Designing a minibinder against a Bacillaceae acyl carrier protein

The target is an acyl carrier protein from Bacillaceae: MITKELSLEVVTDTVLNILKEEACLDSINVNDTLKNLDIDSLTFAEVLSNLEDTLDVEIELDDSLFKQSDLSVEDFIDAVYKGINQ

The starting design is a 92-residue minibinder: SPPPRSAEEVLEDFQRKAHALLKVLRTIAPGEPELVDAAAAAVDARDPELFLRRFRALMRRLEPQPTEFLNSIRENVERLVRESLEELRAAQ

Predicted structure:
């Protein structure tokens, strides 16, 4: 088994690229909320699927993430990073 | 207007989207793994009607606390299934 440790920098870049693609944006401010970026639940689910495929990992998110109405891109990146490594 | 998608294309798109949504539902509904698994089996069987029935059973177990995000999931699942069935009918 080869375990690949993914850095926060790699996770950050990958999340931003996938979000830009799915939301059709040239740039993303990490303080933007997913709601302000018009990311609905299907787009969110597809972003997660694309992340798992691109990074070749399983991402385990905490359910508290889905109870937040103001989830920022930075918060999402942190959740993804933690979900890969723990 | 663009030609209708083939039944294979419609079912592949349905499966991809439904599985993506079920992954999120497994996180939101950790106490109902059997209902999530049953819905996933309907997706694997390429049966959107069965998937919708099992999804609705899952949603009833998640009442009475529908969040805005959970309501968005319900709306997207119902739209996905209705559109998939309509396109499958057109592909015949």

The target's site is mostly helical, with a nonpolar patch (L42, F44, A45, L48, F66) accompanied by polar S41 and charged K35, D40, E46 and E52. The binder meets it with helices 1 and 4. All structures here are modeled, and every effect on binding is an estimate that no experiment has tested. Each round makes one substitution in the running best, initially the starting design, and is judged against it.

Problem 1. Good or bad for binding: A20L?

Solution. Bad, the prediction says. In helix 1, the binder's A20 rests on target A45. Leucine also reaches target L42 and E46, but the binder's neighboring L21 exchanges target A45 for S41. The extra bulk may disturb an already close fit, and alanine stays.

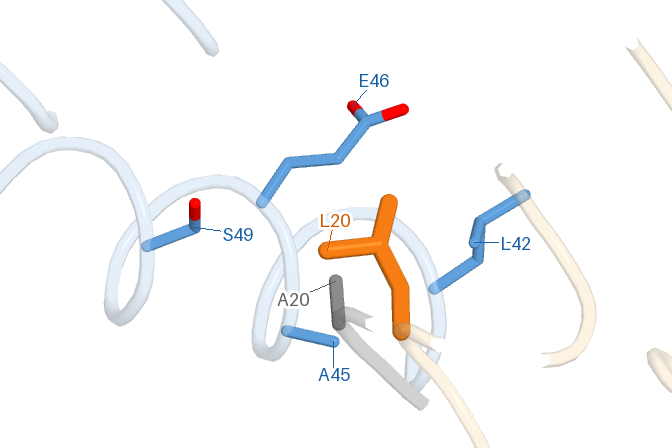
A20L beside target L42, A45, E46 and S49, with the old side chain gray, the new one orange and target residues blue. Here and below, any dashes link polar atoms that lie close in one sampled model; only those that persist from model to model count as bonds in the text.

Problem 2. Does F69A weaken binding?

Solution. Yes, predicted binding falls sharply. The phenylalanine in helix 4 lies against target S41, F44 and F66, whereas alanine only grazes F66. Removing the ring probably leaves a gap beside the target's aromatic residues.

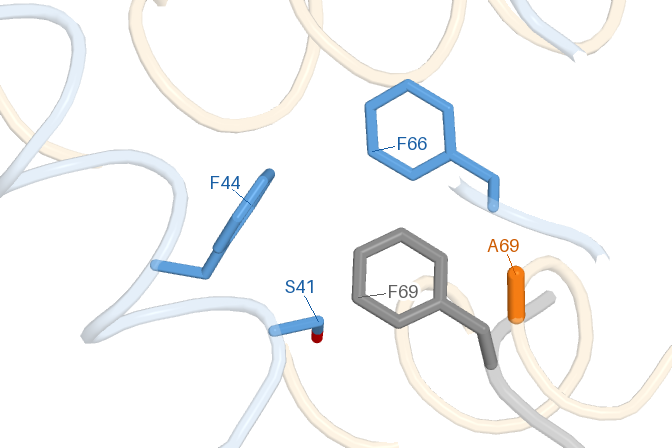
F69A with target S41, F44 and F66.

Problem 3. Is binding lost with N76K?

Solution. Yes, it is predicted to decline steeply. The binder's N76, in helix 4, hydrogen-bonds to target S41 and touches L42. The lysine variant cannot be placed reliably on the target, so a poor fit for its long, charged side chain is only a guess.

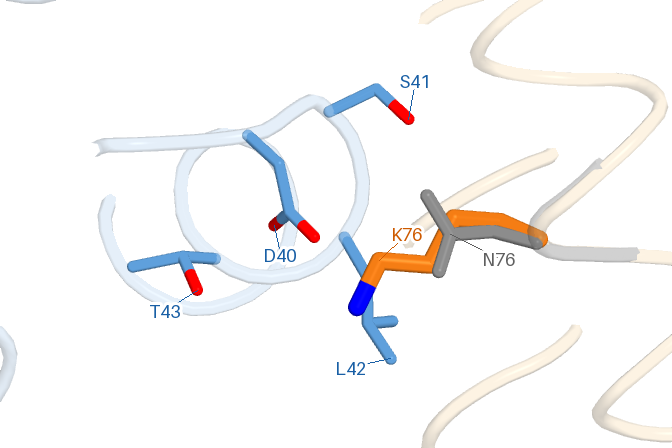
N76K, laid onto the earlier design's pose, with target D40, S41, L42 and T43.

Problem 4. Could you assess whether K23L makes this a better or a worse binder?

Solution. Neither; it stays comparable in the model. Lysine in helix 1 forms a salt bridge with target E52. Leucine gives that up but still touches E52 and adds target L48 and S49, so packing may offset the lost charge pair. The running best keeps lysine.

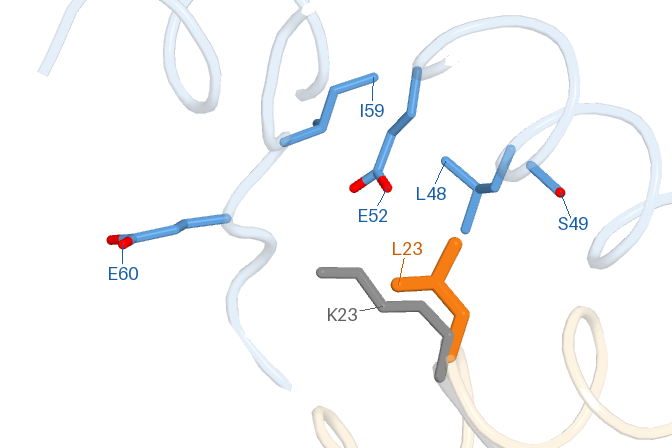
K23L with target L48, S49, E52, I59 and E60.

Problem 5. Good or bad for binding: K23V?

Solution. Very bad, by prediction. Valine also gives up the salt bridge, but touches only target L48. Since leucine is tolerated, the likely trouble is valine's shorter reach, or its branching near the backbone, which suits helices poorly.

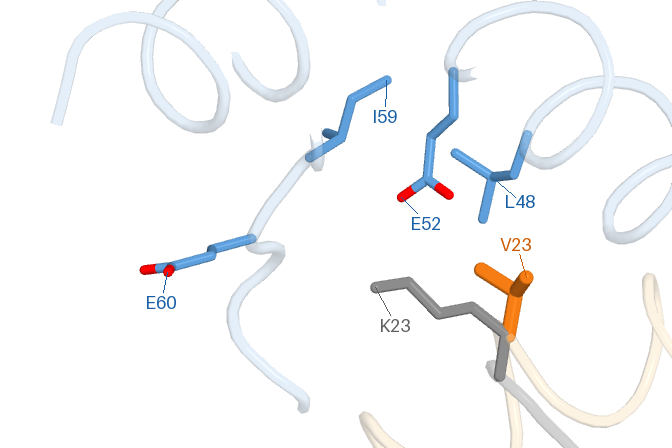
K23V with target L48, E52, I59 and E60.

Problem 6. Does N76H weaken binding?

Solution. Yes, the computed loss is large. Histidine keeps the contact with target L42 but loses the hydrogen bond to S41. Its ring apparently cannot place a polar atom where asparagine's amide does.

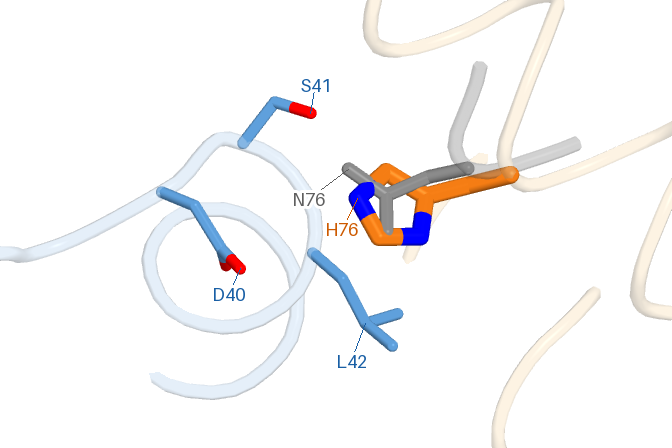
N76H with target D40, S41 and L42.

Problem 7. Is binding lost with N76A?

Solution. Yes, modeled binding declines. Alanine merely brushes target S41 and L42, and the hydrogen bonds to S41 from binder position 76 and from binder I73 disappear. Alanine costs less than lysine or histidine, suggesting that losing the amide hurts and ill-fitting bulk hurts further.

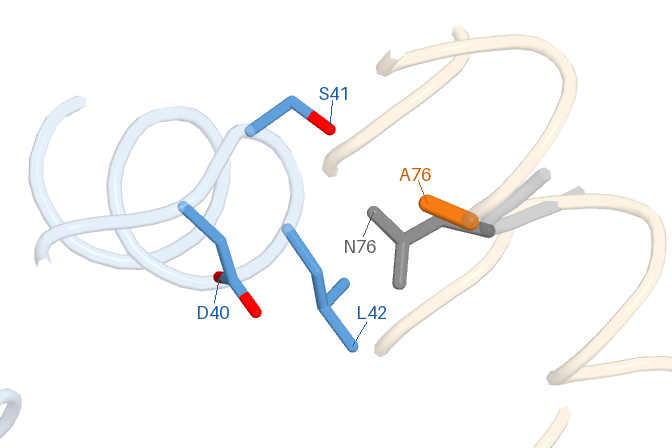
N76A with target D40, S41 and L42.

Problem 8. Would you judge whether S72D gives a better or a worse binder?

Solution. A better binder, as predicted. Serine in helix 4 already hydrogen-bonds to target S41 through both backbone and side chain. Aspartate keeps those links, adds one to the backbone of S41 and packs against that residue. This fuller grip seems to outweigh any repulsion from nearby target D40. S72D joins the running best.

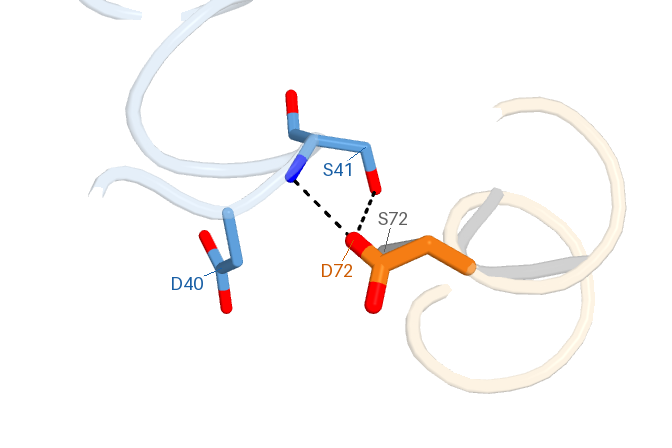
S72D with target D40 and S41.

Problem 9. Good or bad for binding: K17L?

Solution. Bad, by a wide predicted margin. Lysine in helix 1 leans on target L42, and leucine touches both L42 and E46, so lost contacts do not explain the result. A positive charge may matter near acidic E46, even without a salt bridge.

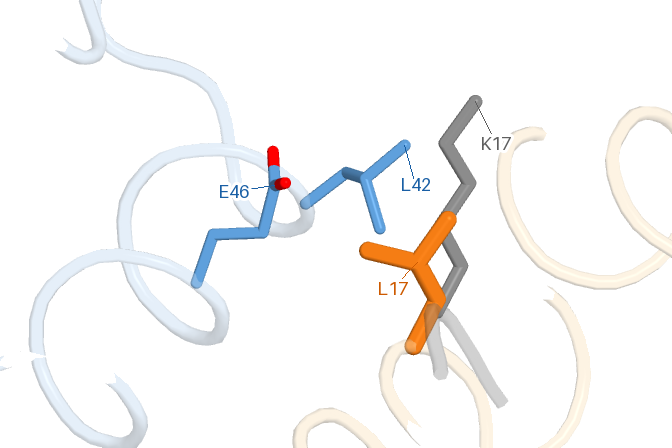
K17L with target L42 and E46.

Problem 10. Does T27M weaken binding?

Solution. No, it is expected to strengthen it. In the running best, this helix 1 threonine touches only target F66. Methionine holds that contact and extends to target E60 and L61, its long, flexible side chain plausibly carrying the nonpolar interface out to this loop. T27M is carried forward alongside S72D.

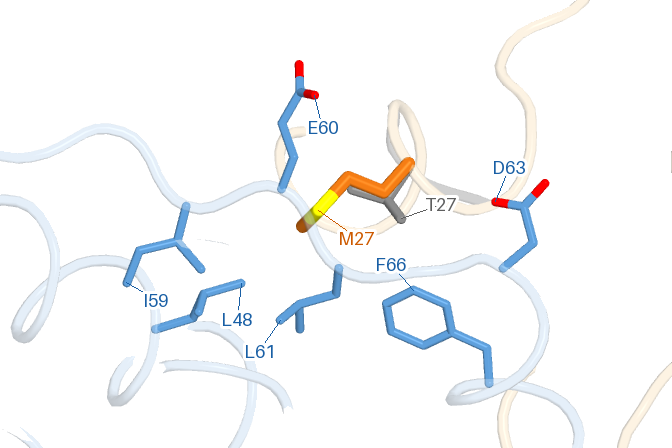
T27M with target L48, I59, E60, L61, D63 and F66.

Problem 11. Is binding lost with V24F?

Solution. Yes, predicted binding drops heavily. Valine in helix 1 nestles against target F44, A45 and F66. Phenylalanine trades A45 for L48, while binder L21 loses target L42 and binder M27 loses target E60 and F66. The ring appears to wedge its neighbors away.

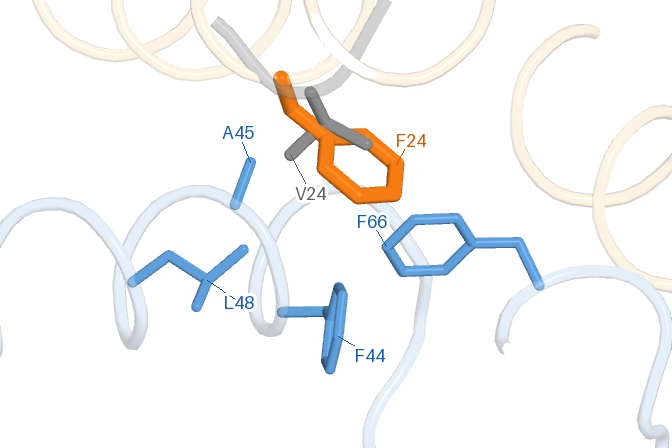
V24F with target F44, A45, L48 and F66.

Problem 12. Could you assess whether E68T makes the binder better or worse?

Solution. Neither; the prediction is about the same. Glutamate in helix 4 forms a salt bridge with target K35, while threonine makes no lasting contact. The bridge seems to contribute little. The substitution is not kept.

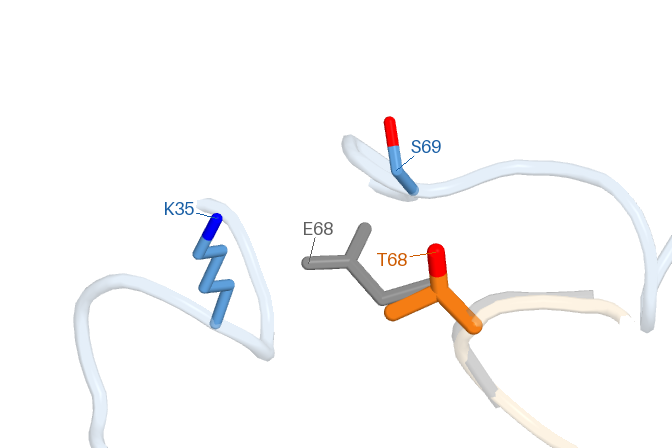
E68T with target K35 and S69.

Problem 13. Good or bad for binding: K17R?

Solution. Neither good nor bad in the model. Arginine preserves the contact with target L42 and adds a salt bridge to E46, without clear benefit. Taken with K17L, this suggests that the position prefers a long, positive side chain. Lysine remains.

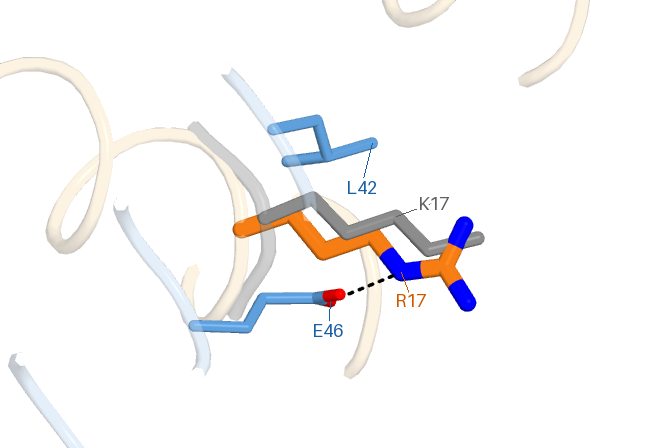
K17R with target L42 and E46.

Problem 14. Does E68D weaken binding?

Solution. No, computed binding looks unaffected. The shorter aspartate retains the negative charge but loses the bridge to target K35, again suggesting that this pairing is dispensable. The running best is unchanged.

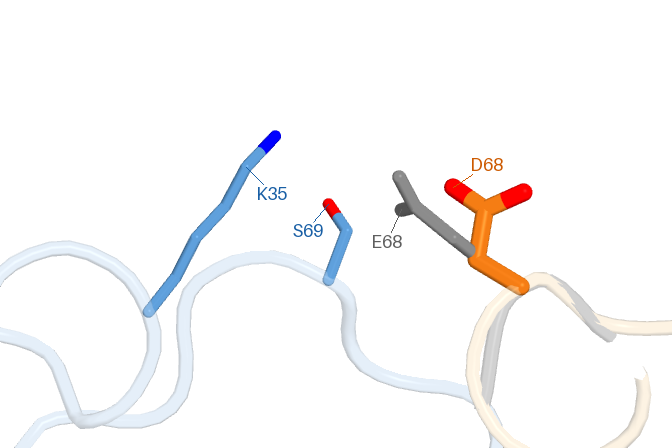
E68D with target K35 and S69.

Problem 15. Is binding lost with D72N?

Solution. No, it is predicted to be preserved. Asparagine reproduces aspartate's hydrogen bonds and packing with target S41, without putting a like charge beside target D40. The gain over serine therefore probably comes from shape and hydrogen bonding more than from charge. Aspartate stays.

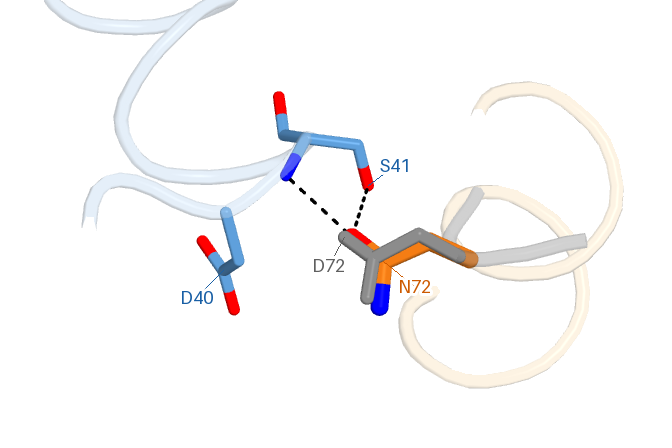
D72N with target D40 and S41.

Problem 16. Would you judge whether L21D gives a better or a worse binder?

Solution. A far worse binder, by prediction. Leucine in helix 1 covers target L42 and A45. The aspartate variant has no trustworthy modeled placement, so its contacts are unknown, but burying a charge against these nonpolar residues would likely be costly.

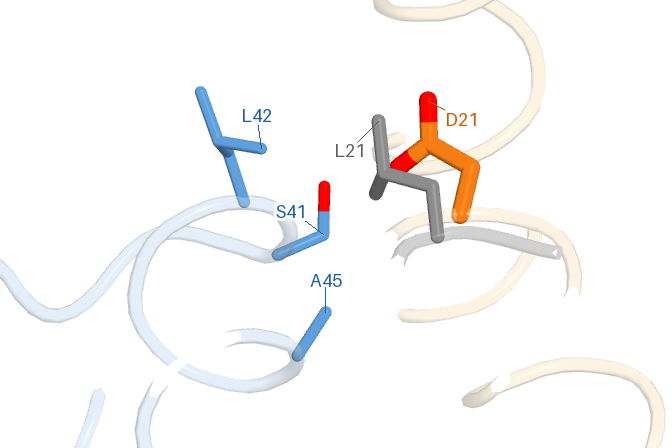
L21D with target S41, L42 and A45.

Problem 17. Good or bad for binding: E68A?

Solution. Neither, according to the model. Alanine loses the bridge to target K35 and finds no stable partner, just like threonine and aspartate. Water competes for charged groups at protein surfaces, which may explain the indifference. Glutamate is retained.

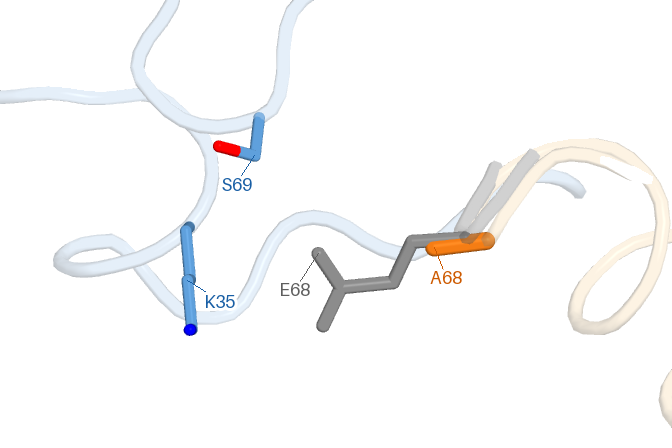
E68A with target K35 and S69.

Problem 18. Does R16S weaken binding?

Solution. No, predicted binding holds steady. This helix 1 arginine forms a salt bridge with target E46 in the starting design but hardly reaches it in the running best. Serine makes no persistent contact, and there is apparently little to lose. The substitution is set aside.

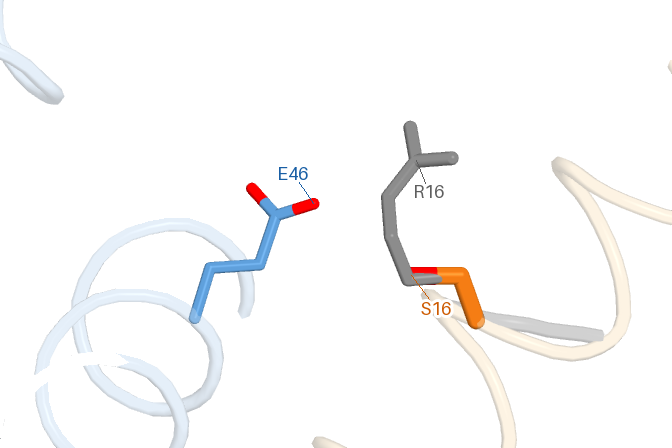
R16S with target E46.

The best design overall carries S72D/T27M, has a confidently modeled interface and is predicted to bind far better than the start: SPPPRSAEEVLEDFQRKAHALLKVLRMIAPGEPELVDAAAAAVDARDPELFLRRFRALMRRLEPQPTEFLNDIRENVERLVRESLEELRAAQ

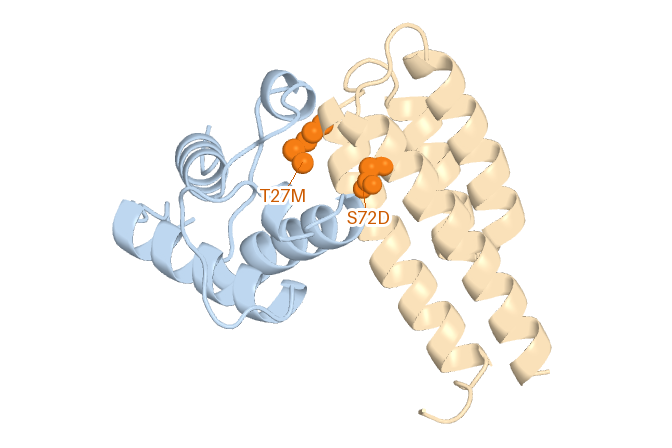
The whole final complex, with the target pale blue, the binder pale orange and the S72D/T27M side chains as orange spheres.

The predictions favor a binder that combines close nonpolar packing with hydrogen bonds around target S41. On helix 4, that means aspartate or asparagine at 72, asparagine at 76, and the ring of F69 against target F44 and F66. On helix 1, it means small A20, nonpolar L21 and compact V24 over the target's nonpolar patch, with M27 reaching toward target L61. Binder position 17 does best with lysine or arginine, and position 23 with lysine or leucine. The binder's R16 and E68 tolerate the replacements tried, so a modeled salt bridge alone is weak evidence that a position matters.

The predictions argue against extra bulk at binder positions 20 and 24, leucine at 17, aspartate at 21, valine at 23, removing the ring at 69, and giving up the asparagine at 76.